A tyrosine on the last strand of the target, a nuclear transport factor 2 family protein from Sphingobacteriaceae, lies against the first helix of a 76-residue minibinder. All structures and effects on binding here are computed predictions, not measurements.

Target sequence: MDAAVTTYIDALNYGKIKGLSAVLDQDLKFTVSQGQTILNYNKTQMIESLKAQENIVQNCKTDYTMIESNPGQAIAKVTMKYDGFSKVNFVTLSNTSKGWKITNISSSYN

Starting binder: SALAFYAEYFLILKYMVKQFLNNIEIREDNIDNVIKLDKEFVEALKEIKKKSDKKEEIQKLIDKLKKKIKELKKKQ

Predicted structure:
């Protein structure tokens, strides 16, 4: 499960899109939630958005913690710290027959 | 009220533009992608501007992004 989270972080921070699809569940729901606004994307839309940022390197400090974990499910809180604001991602993972997959991502700015 | 919805979308884009303008590393191997992404932000902001009461603030961001495109093309 750490490998799936790290693959996602590398896509965000370094624009490393190769291998990202393999750690995302086919029915992934990606949500940007800000104030009273919710934007929803599916797996294809998320990957297309990140491809637009391929090889674009973020100058931020990124960490994550596992805030819930059991043999079948986990939730990671990924924090990307920029100058004057942060981006927070809650990443839900499930242990499937094909390994650990990201099933949900909820993203917001602070 | 009804305009709060557009203000929330602009707030999301405003953060994304700040992230892009101030917090990326520009390299020879990514500068074409940076220019392309800059243009995509300009187009997204133009679409929100059509529906927003914050047109002047949105135009200021568009102008900053266009200035960045010009500067980046000089580095190519």
């Amino acid at each position: 499960m750490d490998a799936a989270v790290t693959t996602y972080i590398d896509a965000l921070n370094y624009g490393k899109i190769k291998g990202l699809s393999a750690v995302l569940d086919q029915d992934l729901k990606f949500t940007v939630s800000q104030g009273q606004t919710i934007l929803n994307y599916n797996k294809t839309q998320m990957i297309e958005s990140l491809k637009a940022q391929e090889n674009i390197v973020q100058n931020c400090k990124t960490d994550y913690t596992m805030i819930e974990s059991n043999p079948g499910q986990a939730i990671a809180k990924v924090t990307m710290k920029y100058d004057g604001f942060s981006k927070v991602n809650f990443v839900t993972l499930s242990n499937t027959s094909k390994g650990w997959k990201i099933t949900n991502i909820s993203s917001s700015y602070n | 009220s009804a305009l709060a919805f557009y203000a929330e979308y602009f707030l999301i884009l405003k953060y994304m533009v700040k992230q892009f303008l101030n917090n990326i590393e520009i390299r020879e191997d990514n500068i074409d992608n940076v220019i392309k992404l800059d243009k995509e932000f300009v187009e997204a902001l133009k679409e929100i501007k059509k529906k927003s009461d914050k047109k002047e603030e949105i135009q200021k961001l568009i102008d900053k992004l266009k200035k960045k495109i010009k500067e980046l093309k000089k580095k190519q």

That tyrosine, Tyr109, meets binder Tyr15, Met16 and Gln19, while the binder's following loop and second helix gather around target Ile56. Edits always refer to the binder. Each variant is compared with the reference, the best design so far, initially the starting binder.

## Variant 1

The combination p.Phe5Tyr/p.Ile12Val/p.Ile24Met is likely very detrimental to binding. In the reference, Phe5 grazes target Thr37, Ile12 covers target Val32, Gln34, Thr37 and Leu39, and Ile24 rests on target Ile56. The variant cannot be placed reliably, and no single edit can be blamed.

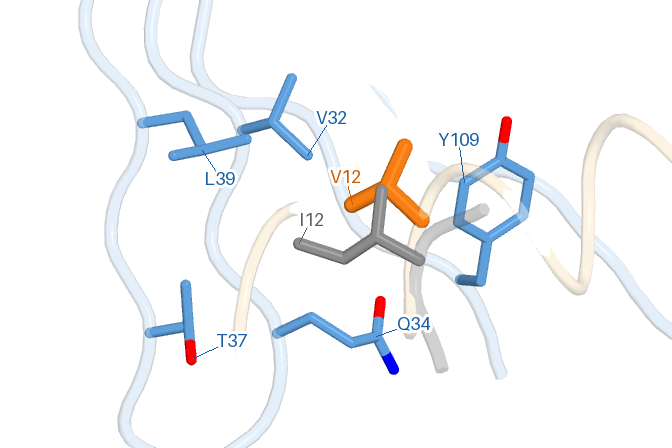
Edit p.Ile12Val overlaid on the reference pose, with the old side chain gray, the new orange, and target Val32, Gln34, Thr37 and Leu39 blue. In every panel, a dashed line is a polar contact in that particular model; only those that persist from model to model count as bonds in the text.

## Variant 2

With p.Phe5Pro, the binder is predicted to bind more strongly and becomes the reference. This N-terminal loop position loses its glancing contact with target Thr37 and gains nothing steady. Contacts do not explain the improvement; proline may help by restricting the loop.

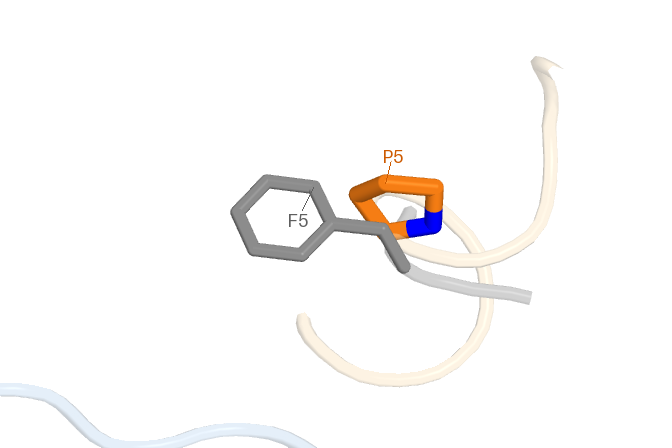
Edit p.Phe5Pro, with no target residue near enough to draw.

## Variant 3

The pair p.Ala7Val/p.Asn33Gln is expected to lower affinity sharply. Ala7 has no lasting contact, whereas Asn33, in the second helix, hydrogen-bonds to the backbone of target Glu54 and touches Ile56. No dependable binding mode remains. A longer amide might misplace that bond, though neither edit is isolated.

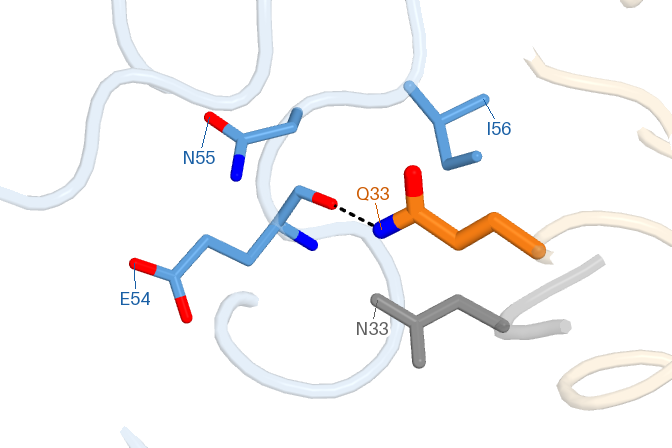
Edit p.Asn33Gln beside target Glu54, Asn55 and Ile56.

## Variant 4

According to the prediction, p.Ile12Glu leaves the binder about as good at holding the target, and the reference stays. Glutamate keeps target Val32 and Gln34 and exchanges Leu39 for Tyr109, while binder Phe20 gains target Gln53 and Ile56. These gains may offset placing a charge beside nonpolar surface.

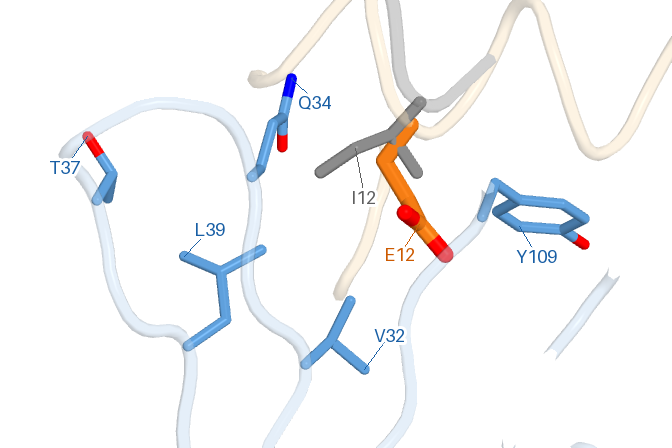
Edit p.Ile12Glu among target Val32, Gln34, Leu39 and Tyr109.

## Variant 5

Relative to the reference, p.Ile12Tyr/p.Ile24Leu/p.Asn30Arg is likely to harm binding severely. Three contact points change together: Ile12 on the target's strands, Ile24 on its Ile56, and Asn30, which hydrogen-bonds to its Asn55 backbone. Without a credible complex, their effects cannot be separated.

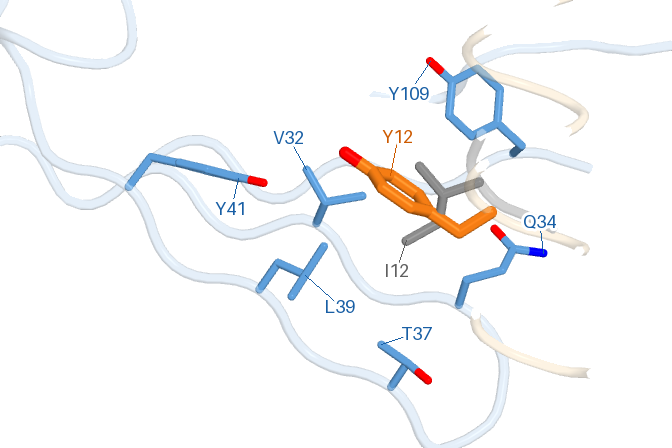
Edit p.Ile12Tyr near target Val32, Gln34, Tyr41 and Tyr109.

## Variant 6

The binder carrying p.Glu8Asp/p.Ile12Trp/p.Tyr15Trp is modelled as binding far more weakly. In the reference, Glu8 hydrogen-bonds to target Thr37, Ile12 covers target Val32, Gln34 and Leu39, and Tyr15 lies against target Phe85 and Tyr109. The variant's placement is uncertain. A shorter acid might fall out of reach, or two tryptophans might crowd the helix face.

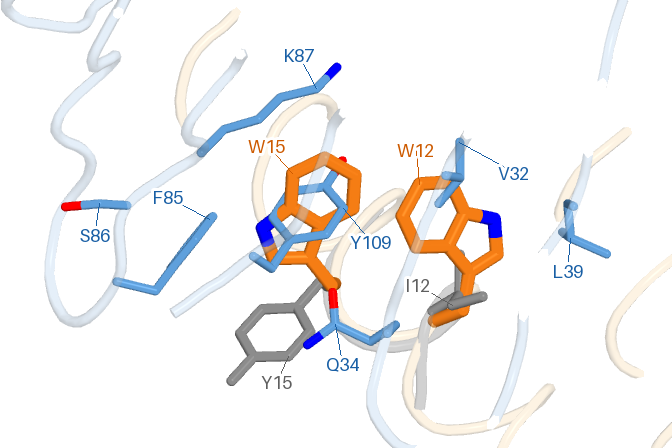
Edits p.Ile12Trp/p.Tyr15Trp overlaid on the reference pose, near target Val32, Phe85 and Tyr109.

## Variant 7

The set p.Tyr9Asn/p.Asn22Asp/p.Lys60Glu is expected to raise affinity, and all three edits carry forward. Loop position 9 trades packing against target Leu39 for a hydrogen bond to Thr37, whose hydroxyl suits a small amide. Binder Phe20 gains target Gln53 and Ile56, and binder Asn30 also reaches Ile56. Helical positions 22 and 60 make no steady contact before or after, so Asn9 is a plausible but unproven contributor.

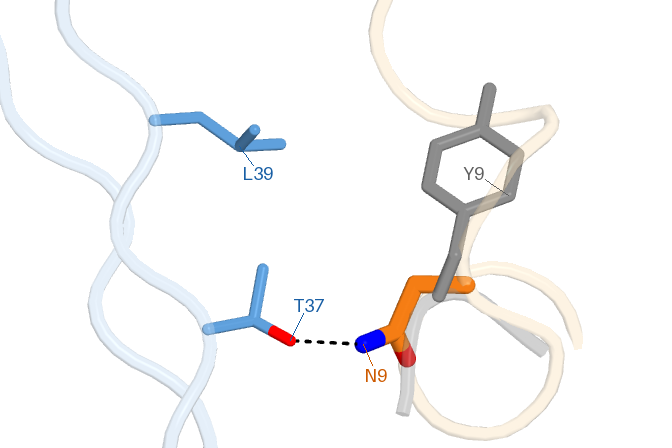
Edit p.Tyr9Asn beside target Thr37 and Leu39.

## Variant 8

The prediction is that p.Ala7Val/p.Ile12Tyr makes the binder better at holding the target, so both enter the reference. Ile12 by now touches only target Gln34. Tyrosine spans target Val32, Gln34, Ser107, Ser108 and Tyr109 and hydrogen-bonds to Ser107, suggesting that a ring with a polar tip suits this mixed surface. Val7 makes no lasting contact, but binder Tyr6 gains target Val32 and a hydrogen bond to Ser49.

The losses in variants 3 and 5, which each contain one of these edits, therefore probably reflect their other edits or the earlier background.

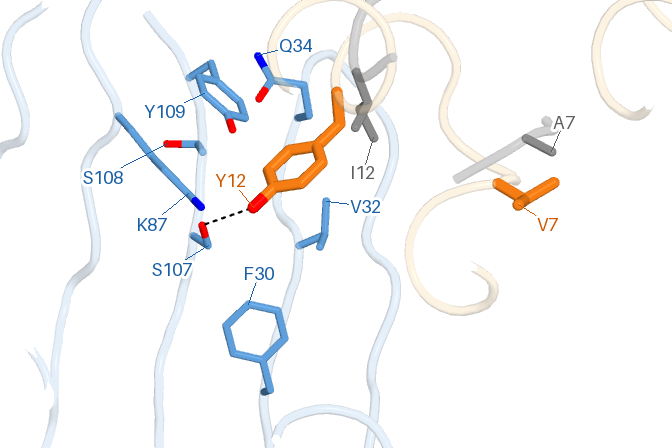
Edits p.Ala7Val/p.Ile12Tyr with target Val32, Gln34, Ser107, Ser108 and Tyr109.

## Variant 9

The edit p.Asn30Phe is likely highly detrimental to binding. Loop residue Asn30 hydrogen-bonds to the backbone of target Asn55 and nestles against Asn55 and Ile56. Phenylalanine is bulkier and cannot make that bond, either of which could explain why no convincing complex emerges.

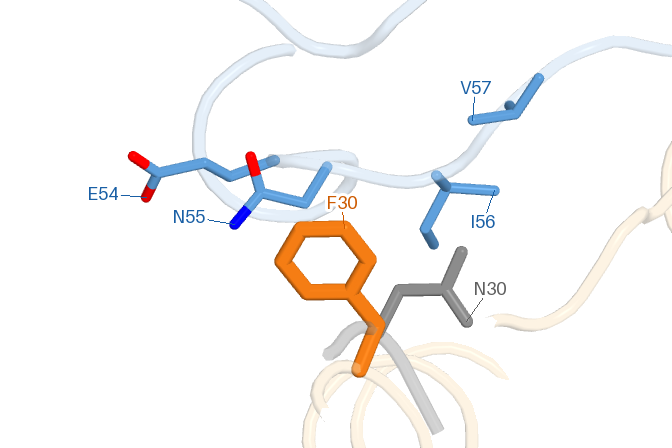
Edit p.Asn30Phe overlaid on the reference pose, beside target Glu54 through Val57.

## Variant 10

With p.Ala2Leu/p.Gln19Asn, predicted binding is much weaker. Ala2 only brushes target Glu48, Ser49 and Ala52, but Gln19 hydrogen-bonds to target Gln58, Tyr82 and Tyr109. The variant has no reliable placement. Asparagine, one carbon shorter, may not reach this network, although Leu2 could also contribute.

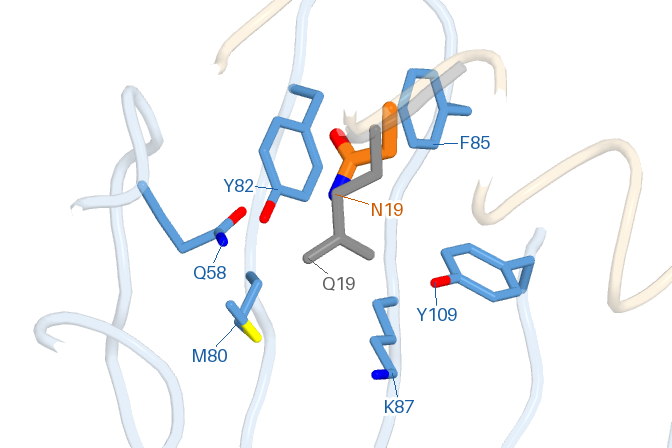
Edit p.Gln19Asn overlaid on the reference pose, among target Gln58, Tyr82, Phe85 and Tyr109.

## Variant 11

Introducing p.Pro5Tyr/p.Tyr12Leu/p.Arg27Asn is expected to lower affinity greatly. Leu12 retains only target Tyr109, losing the Ser107 bond. Position 5 adds target Ser49 but loses its backbone hydrogen bond to Tyr41, and position 27 gives up a faint contact with target Val57. Binder Tyr6 and Glu8 also lose packing, suggesting that the whole N-terminal region loosens.

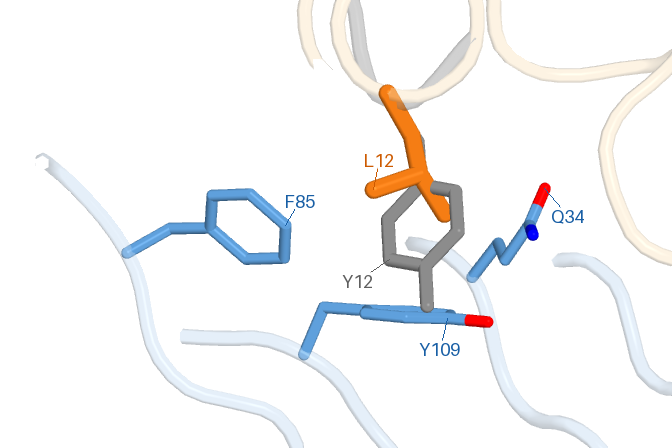
Edit p.Tyr12Leu near target Gln34, Phe85 and Tyr109, with the reference overlaid on the new pose.

## Variant 12

By prediction, p.Lys18Phe makes the binder little better or worse at holding the target, and it is not kept. Both side chains lean from the first helix onto target Phe85, so lysine's hydrocarbon stem apparently serves as well as a ring.

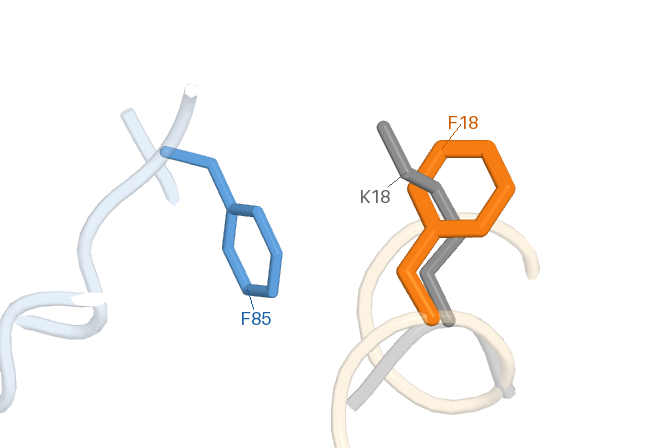
Edit p.Lys18Phe against target Phe85.

## Variant 13

The pair p.Tyr6Ala/p.Leu11Ile is likely about neutral for binding, leaving the reference unchanged. Ile11 preserves the contact with target Gln34, while Ala6 gives up target Val32 and Ser49. New backbone hydrogen bonds, from binder Ala2 to target Ser49 and binder Ala4 to target Tyr41, may compensate.

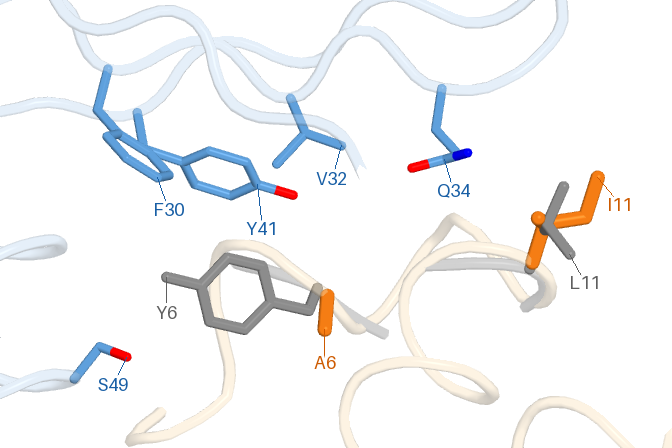
Edits p.Tyr6Ala/p.Leu11Ile near target Val32, Gln34, Tyr41 and Ser49.

## Variant 14

The p.Phe20Tyr/p.Ile24Thr binder is computed to bind far more weakly. Phe20 and Ile24 both cover target Ile56 in the reference, with Phe20 also meeting target Gln53 and Gln58. Neither replacement holds a steady contact. Hydroxyls probably suit this nonpolar spot poorly, though either edit could dominate.

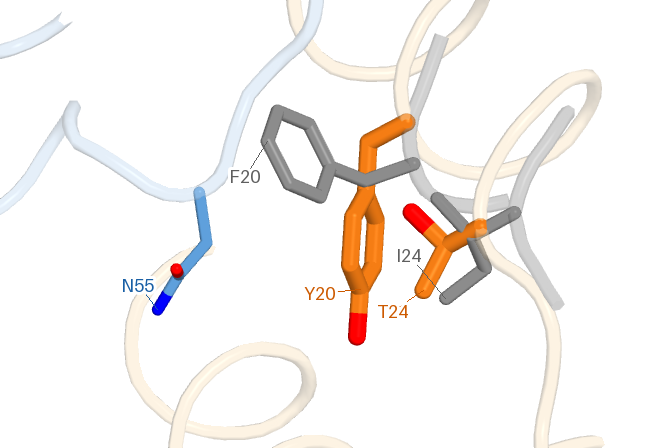
Edits p.Phe20Tyr/p.Ile24Thr near target Asn55, with the reference overlaid on the new pose.

## Variant 15

The edit p.Pro5Phe is expected to leave affinity roughly intact, and proline stays. Both residues touch target Tyr41 and hydrogen-bond to it through their backbone; phenylalanine also reaches target Gln45. Proline's earlier advantage thus seems to depend on the surrounding sequence.

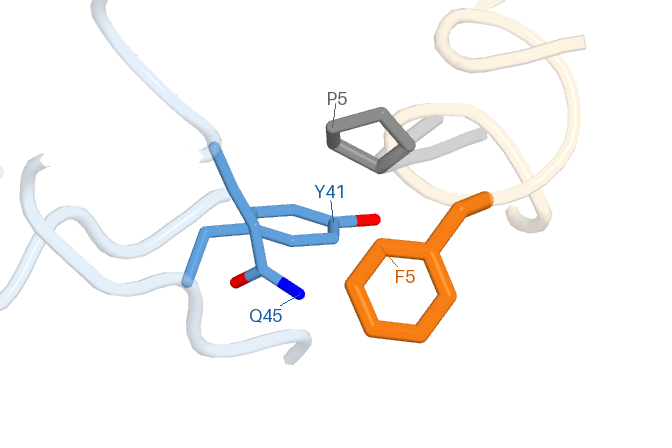
Edit p.Pro5Phe beside target Tyr41 and Gln45.

## Variant 16

According to the prediction, p.Tyr12Arg/p.Ile24Lys makes the binder much worse at holding the target. Flexible cations replace the ring that bonds to target Ser107 and the nonpolar contact with target Ile56, and no trustworthy complex results. Lost packing or poorly accommodated charge at either position could be responsible.

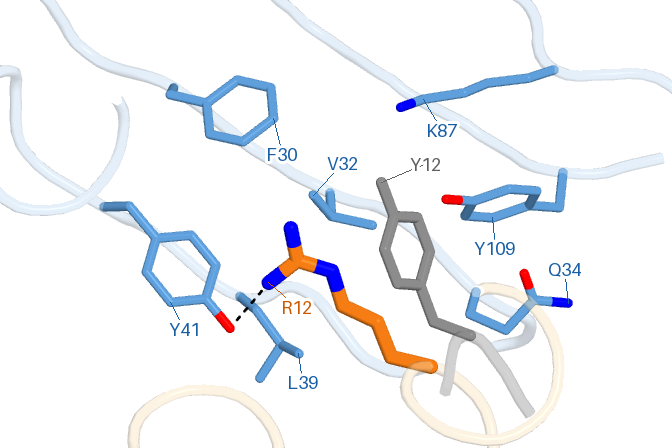
Edit p.Tyr12Arg among target Val32, Gln34, Lys87 and Tyr109.

## What the target favors

The best design is variant 8, predicted to bind far better than the start and differing from it by p.Phe5Pro/p.Ala7Val/p.Tyr9Asn/p.Ile12Tyr/p.Asn22Asp/p.Lys60Glu.

Final binder: SALAPYVENFLYLKYMVKQFLDNIEIREDNIDNVIKLDKEFVEALKEIKKKSDKKEEIQELIDKLKKKIKELKKKQ

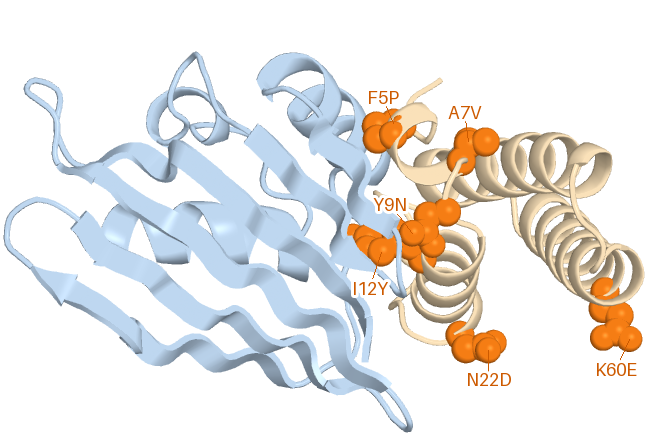
The final complex, with the target pale blue, the binder pale orange and side chains that differ from the start as orange spheres.

On the binder's first helix, the predictions favor tyrosine at 12 reaching target Ser107, Tyr15 and Met16 against target Tyr109, and glutamine at 19 bonding to target Gln58, Tyr82 and Tyr109. Just before the helix, a small amide at 9 appears to suit target Thr37.

Around target Ile56, they favor nonpolar binder residues Phe20, Ile24 and Val34, with Asn30 and Asn33 bonding to the target's backbone. Binder Asn23 and Glu25 pair backbone to backbone with target Asn59 and Val57.

Binder positions 5, 6, 11 and 18 tolerate the alternatives tried in the final design. The clearest thing to avoid is a bulky nonpolar ring at 30. Changing amide length at 19 or 33, replacing Ile24, making position 20 more polar, exchanging Tyr12 for leucine or arginine, and placing tryptophans at 12 and 15 also accompany large predicted losses, though each is seen only alongside other edits.